The target was a SnoaL-like domain-containing protein from Eubacteriales, possibly a single domain of it.

Target sequence: MWIGKNVKPESFAKAFFDAVAAQDAAALIGFFTPDASVRWHCTNECFTAAQYVLANCEYPGDWASEVEHVHSLEEQDLIITVARVWLRQEGRSFHVTSFFHMEGAQITSLDEYWGDDGDAPKWRQDMNIGAPIK

Starting nanobody, numbered sequentially along the chain: QVQLVESGGGLVQAGGSLRLSCAASGLTISTYAVGWFRQAPGKEREFVAAIARSGFTLYADSVKGRFTISRDNSKNTQYLQMNSLKPEDTAVYYCAAMQLGPPPSLPGEVYWGQGTQVTVSS

Predicted structure:
């Protein structure tokens, strides 16, 4: 672990999701401590760092990401993000809320809540309830 | 039609080595993540090693430093070199070719081999 480096939450979040979008297994696994775990709560899955990298980064395509929100709770060593992750040419898009539990510049555990981006159900559209955000 | 065929399993004494091979047909392994999983009797299948599409290698903690995954794209074949084998490495070893991505709705695809038995005697 490098001594004296401060973690800037916005820079950390950008670097992390850039690695996700690049599907850069080497960069991504380097964010984690050796004993780190990753939890995908919506599918009830817990991974080691190696398993997470395999599960998250092996779908071919031209991926992109945008970090929409970054919050930090310094006394708790916690960074919370919302990011959009999408395939540029296929219309598949996701939002993920991520809770990064940090030890210095490295992640000791990561809790994530993934959701598909898509249209509201037709029945809600037909009722004209829920105006578009964008 | 996709086929993955493992070979190289067998009986070996603790401390010994084996090299598993997995030959693919019906797909081009360079465009997949490829890897090995194992299942001991009465246990769930578990991850052993993988090569990302980039060529970066990933290992389960229990095999790091002892196992080496590789592939030869010209032969459409992946390999698992297993050194310093222990009785707890005894399992059926399955090769896999995988397209995996973030949840929840991406339709992941995994092709499995038939499995090859590795038995490590004490």
């Amino acid at each position: 672990m490098w001594i004296g480096k401060n973690v800037k939450p916005e820079s950390f979040a950008k670097a992390f999701f850039d690695a996700v979008a690049a599907q850069d297994a080497a960069a991504l696994i380097g964010f984690f401590t050796p004993d780190a775990s990753v939890r995908w709560h919506c599918t009830n899955e817990c991974f080691t760092a190696a398993q997470y990298v395999l599960a998250n980064c092996e779908y071919p395509g031209d991926w992109a990401s945008e970090v929409e929100h970054v919050h930090s709770l310094e006394e708790q060593d916690l960074i919370i993000t919302v990011a959009r992750v999408w395939l540029r040419q296929e219309g598949r898009s996701f939002h993920v809320t991520s809770f990064f539990h940090m030890e210095g510049a490295q992640i000791t555990s990561l809790d994530e809540y993934w959701g598909d981006d898509g249209d509201a159900p037709k029945w809600r559209q037909d009722m004209n309830i829920g105006a578009p955000i964008k | 039609q996709v086929q993955l065929v493992e070979s190289g399993g067998g009986l070996v004494q603790a401390g010994g080595s084996l090299r598993l091979s997995c030959a693919a047909s019906g797909l081009t392994i360079s465009t997949y993540a490829v890897g090995w999983f194992r299942q001991a009797p009465g246990k769930e299948r578990e991850f052993v090693a993988a090569i990302a599409r980039s060529g970066f290698t990933l290992y389960a903690d229990s095999v790091k430093g002892r196992f080496t995954i590789s592939r030869d794209n010209s032969k459409n074949t992946q390999y698992l070199q297993m050194n310093s084998l222990k009785p707890e490495d005894t399992a059926v070893y399955y090769c896999a070719a995988m397209q995996l991505g973030p949840p929840p709705s991406l339709p992941g695809e995994v092709y499995w081999g038939q499995g090859t038995q590795v038995t490590v005697s004490s």

All structures and binding outcomes here were computed, and none was checked by experiment.

The first step was P103M/L106S, in the binder's CDR3. Pro103 had rested against target Trp40 and Trp114, and Leu106 against target Tyr59, Trp63, Arg92 and Phe94. With these replacements, the binder was predicted to hold the target less firmly, and the starting design stayed. The variant could not be placed reliably. Serine may have been too small and polar for those aromatic neighbours, though methionine could also have been responsible.

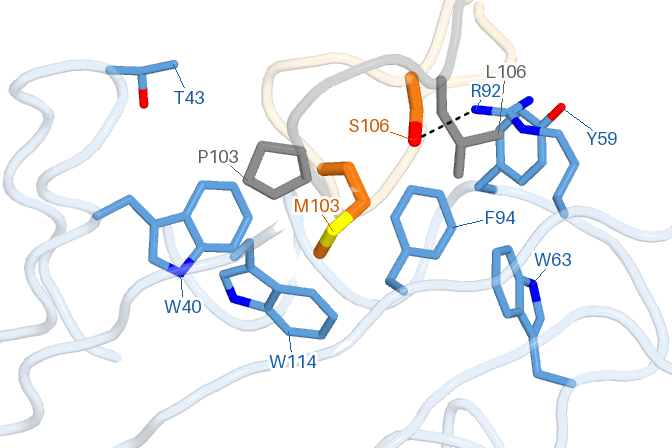
P103M/L106S near target Trp40, Tyr59, Trp63 and Trp114, with old side chains gray, new ones orange and target residues blue. Only one of the repeated predictions is pictured each time, with dashes for its possible hydrogen bonds; the text goes by what most predictions agree on, which may be fewer bonds.

Next came Q99R/P103A in CDR3, where Gln99 had touched target Pro60 and Pro103 the two tryptophans. Compared with the starting design, the variant ranked far higher for predicted binding, and both replacements were carried forward. Arg99 still met Pro60, while Ala103 lay against target Phe94. Binder Pro102 gained target Asn56, and binder Pro104 traded target Phe94 and Asp116 for Thr43. Removing a rigid proline may have let the loop settle better, but neither replacement was tested alone.

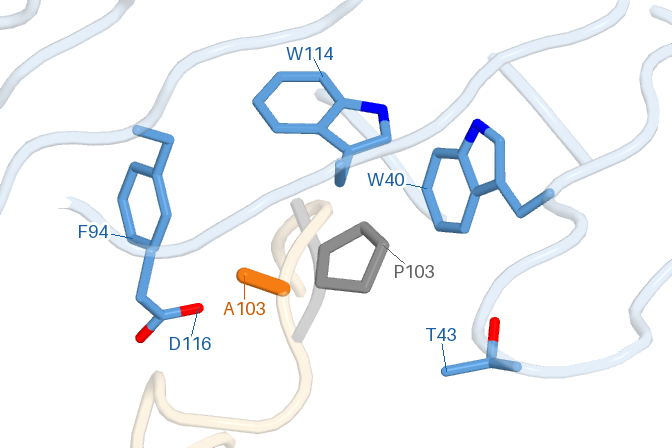
P103A with target Trp40, Phe94 and Trp114.

G101F/S105N changed CDR3 Gly101, which had a backbone hydrogen bond with target Ala55, and Ser105, which bonded to target Arg92 and Asp116. The modelled complex was much looser than with the best design so far, and the pair was dropped. Phe101 reached target Tyr59 and Trp63 but lost the backbone bond, and Asn105 only grazed Asp116. The added aromatic contact apparently could not repay the lost hydrogen bonds.

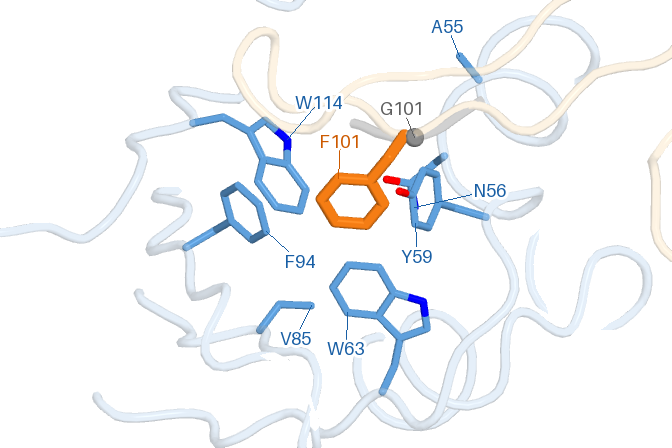
G101F with target Ala55, Tyr59 and Trp63.

In M98N/L100N, both old CDR3 residues had leaned on target Leu54. Leu100 had also touched target Ala55 and paired its backbone with Glu58 and Tyr59. Here predicted binding fell sharply, and neither replacement was kept. The backbone bonds survived, but Asn100 left Leu54 and Asn98 hardly reached it. Polar amides were probably poor cover for this hydrophobic helix face.

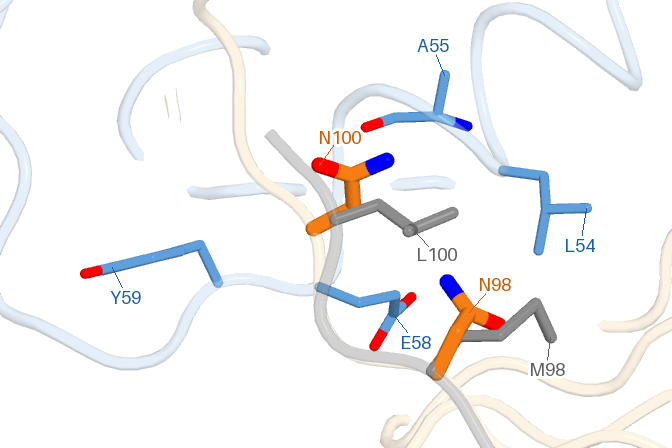
M98N/L100N with target Leu54, Ala55, Glu58 and Tyr59.

T31D/L100I combined that same leucine with CDR1 Thr31, which had only brushed target Pro60. The model indicated a stronger interface, and this became the best design so far. Ile100 kept the leucine's contacts, and Asp31 had no lasting partner, so the contacts did not explain the gain. Isoleucine's branching may have steadied the bonded backbone, or aspartate may have acted indirectly.

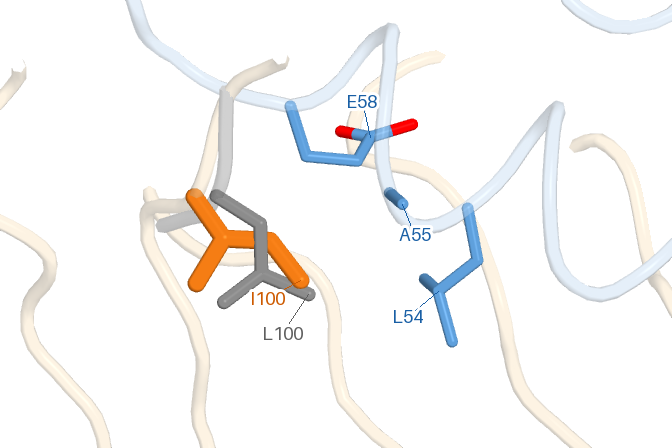
L100I with target Leu54, Ala55 and Glu58.

Y59R/P107A replaced the binder's CDR2 Tyr59, which had skimmed target Ala50, and CDR3 Pro107, which had rested on target Tyr59 and Arg92. The predicted complex seemed far more loosely bound, so the variant was set aside. Arg59 found no stable partner, and Ala107 just reached target Thr43. The binder shifted, gaining some contacts while its Phe47 and Ala50 left target Leu54. Either old ring may have helped hold it in position.

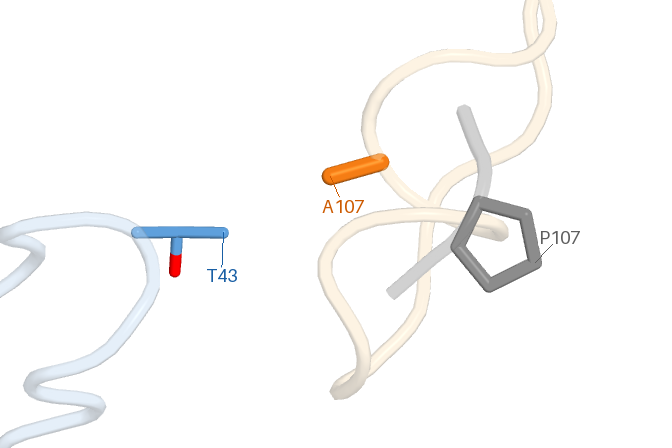
P107A beside target Thr43, with the old binder laid onto the new pose.

R99F/I100F put aromatic rings in CDR3 where Arg99 had met target Pro60 and Ile100 had covered target Leu54 and Ala55. The binder was expected to hold the target much less firmly, and both were discarded. No dependable binding geometry emerged. Adjacent rings may have crowded the stretch whose backbone paired with target Glu58 and Tyr59.

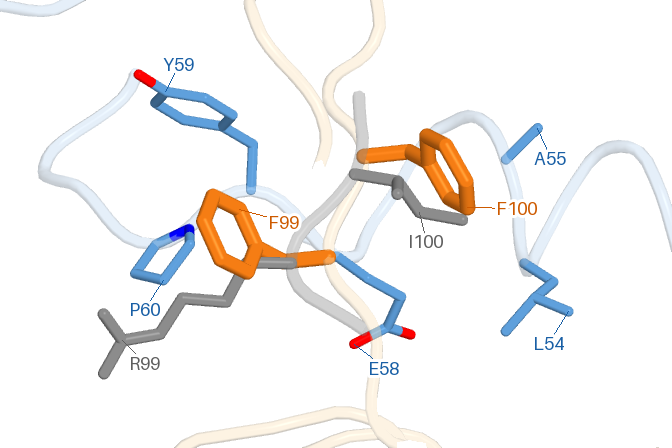
R99F/I100F with target Leu54, Ala55, Glu58 and Pro60.

The next step was R53F/P102L. CDR2 Arg53 had formed a salt bridge with target Glu58 and hydrogen bonds to Gln23 and the Cys57 backbone, while CDR3 Pro102 had touched target Trp40, Asn56 and Trp114. Against the best design so far, the variant ranked far lower for predicted binding and was not retained. Its placement was uncertain. Phenylalanine could supply neither arginine's charge nor its side-chain hydrogen bonds, a plausible cause, although the leucine's share was unknown.

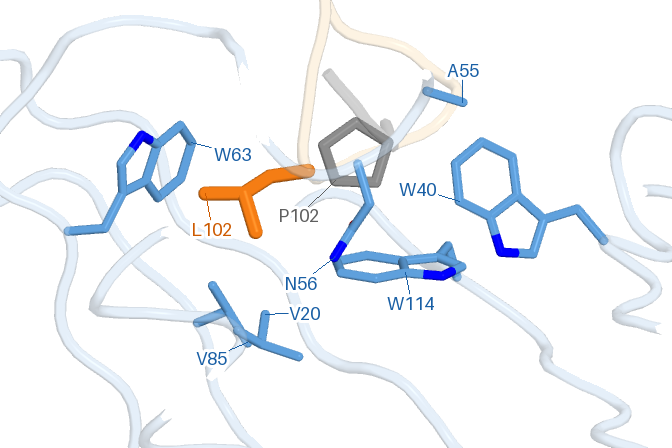
P102L with target Trp40, Asn56, Trp63 and Trp114.

R99I/G101I altered CDR3 Arg99, beside target Pro60, and Gly101, by then only lightly touching target Ala55, Asn56 and Tyr59. The complex was likely much looser, according to the prediction, and the best design so far stood. The model offered no trustworthy arrangement. Together with G101F, this suggested that position 101 needed glycine's small size or backbone freedom, though both were paired with other replacements.

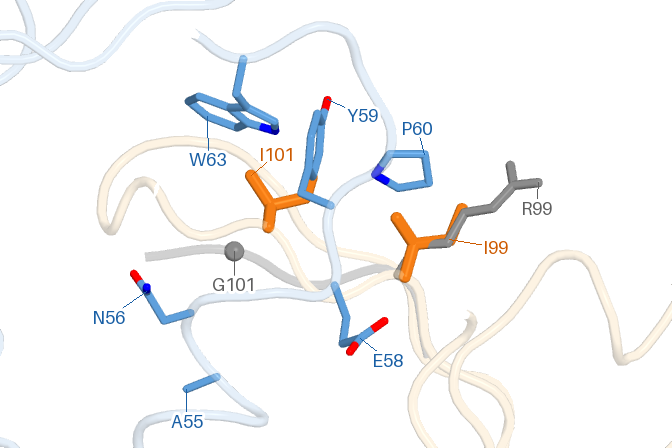
R99I/G101I near target Ala55, Tyr59 and Pro60, with the variant laid onto the earlier design's pose.

R99V/I100L again changed the CDR3 residues facing target Pro60, Leu54 and Ala55. Here computed binding dropped steeply, and the pair was rejected. Again the binder had no reliable placement. Since leucine had served at position 100 earlier, suspicion fell mainly on valine. Phenylalanine, isoleucine and valine at 99 had all accompanied large losses, hinting at a preference for a long polar side chain.

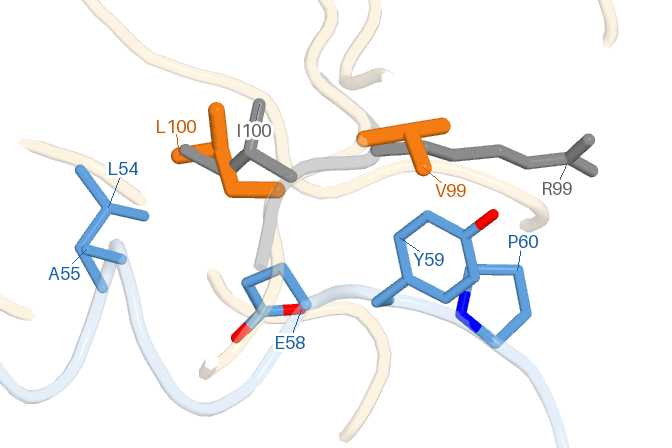
R99V/I100L with target Leu54, Ala55 and Pro60.

A33G/P104G involved CDR1 Ala33, against target Glu58, and CDR3 Pro104, against target Thr43. The model rated the interface about as strong as before, and the best design so far was unchanged. Gly33 retained only a faint touch on Glu58, and Gly104 had no persistent contact. Both original contacts therefore seemed to contribute little.

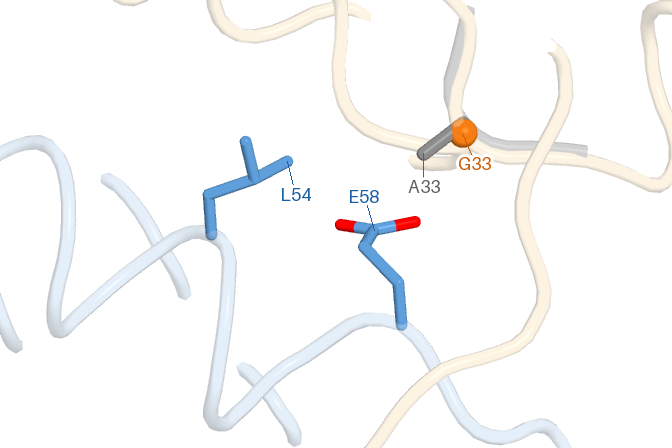
A33G with target Leu54 and Glu58.

A52L/P102M changed CDR2 Ala52, which had scarcely reached target Ala25 and Glu58, and CDR3 Pro102, beside target Trp40, Asn56 and Trp114. The modelled complex seemed more tightly bound, and both replacements were adopted. Leu52 settled against Glu58, while Met102 lay among target Trp40, Trp63 and Trp114. Leucine may have filled spare room, and flexible, sulfur-containing methionine often suits aromatic surroundings, but their contributions could not be separated.

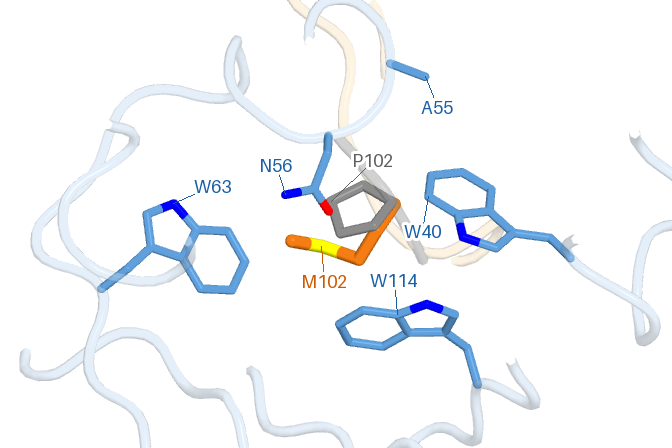
P102M with target Trp40, Trp63 and Trp114.

L52F/Y59L followed in CDR2, where Leu52 had contacted target Glu58 and binder Tyr59 had grazed target Ala50. The binder was predicted to hold the target far less firmly, and the pair was dropped. Phe52 spread onto target Ala25, Val53, Leu54 and Cys57 as well, while Leu59 made no steady contact. Binder Ala50 and Leu58 lost target Leu54, and binder Arg53 lost its bond to Cys57. The ring may have wedged its neighbours away.

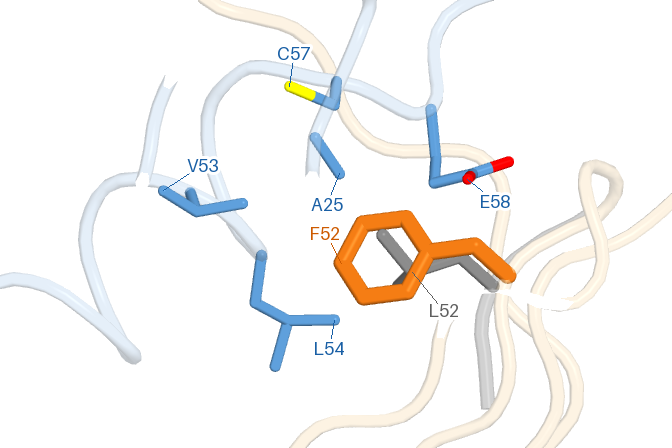
L52F with target Ala25, Val53, Leu54, Cys57 and Glu58.

L52F/I100F paired that ring with another at Ile100, which had covered target Leu54 and Ala55 and bonded to the Glu58 and Tyr59 backbone. Relative to the best design so far, it ranked far lower for predicted binding and was discarded. Phe52 again touched more of the target, but Phe100 lost the backbone bond to Glu58, and binder Arg53 lost its bonds to target Gln23 and Cys57. Extra bulk seemed to come at the cost of hydrogen bonds.

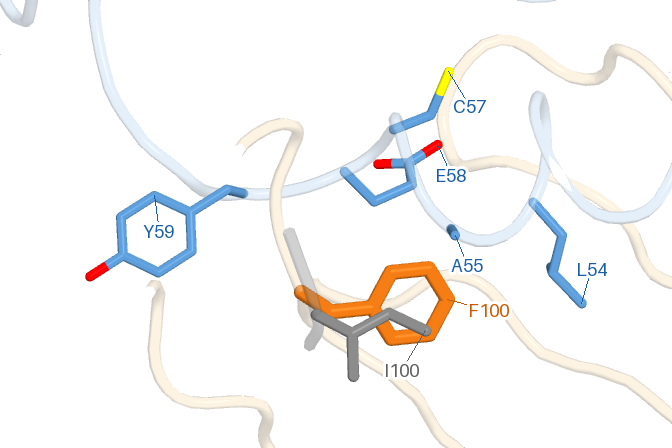
I100F with target Leu54, Ala55, Glu58 and Tyr59.

I100L/P107R changed the same isoleucine and CDR3 Pro107, which had lain against target Tyr59 and Arg92. The predicted complex was much looser than with the best design so far, and neither replacement was kept. Leu100 preserved the isoleucine's contacts, but Arg107 hardly met Tyr59. Binder Ser105 lost its bond to Arg92, and binder Met102 left target Trp40. As with P107A, losing the proline may have unsettled the loop, and a positive charge near Arg92 could have added to the cost.

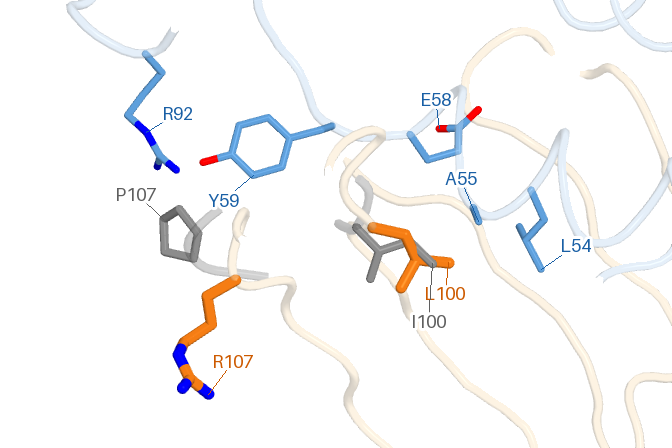
I100L/P107R with target Leu54, Ala55, Tyr59 and Arg92.

The best design overall carried T31D/A52L/Q99R/L100I/P102M/P103A. Its interface was modelled with confidence, and its predicted binding was far better than that of the starting nanobody.

Final sequence: QVQLVESGGGLVQAGGSLRLSCAASGLTISDYAVGWFRQAPGKEREFVAAILRSGFTLYADSVKGRFTISRDNSKNTQYLQMNSLKPEDTAVYYCAAMRIGMAPSLPGEVYWGQGTQVTVSS

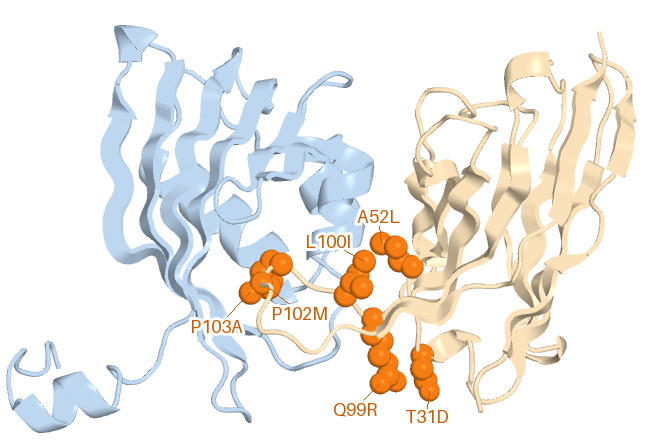
The final complex, with the target pale blue, the binder pale orange and side chains that differ from the start as orange spheres.

For this target, the predictions favored hydrophobic cover over the helix around Leu54, supplied by binder Phe47, Ala50, Leu58, Met98 and Ile100, with binder Phe56 on target Ala25, Ala26 and Ile29. They favored binder Arg53 opposite target Glu58, a medium aliphatic residue at binder position 52, and intact backbone bonds from position 100 to target Glu58 and Tyr59. Against the target's aromatic residues, the best CDR3 offered flexible Met102, small Ala103 and hydrophobic Leu106, with Ser105 hydrogen bonding to target Arg92 and Asp116. Binder Ala33 and Pro104 appeared to matter less.

Designs were predicted to fare worse with phenylalanine at binder position 52 or 100, asparagines at 98 and 100, hydrophobic residues at 99, or the loss of binder Arg53, Tyr59, Gly101, Leu106 or Pro107. Since replacements always came in pairs, each of these preferences remained an inference. Overall, the predictions favored filling space only as far as the existing hydrogen bonds could be kept.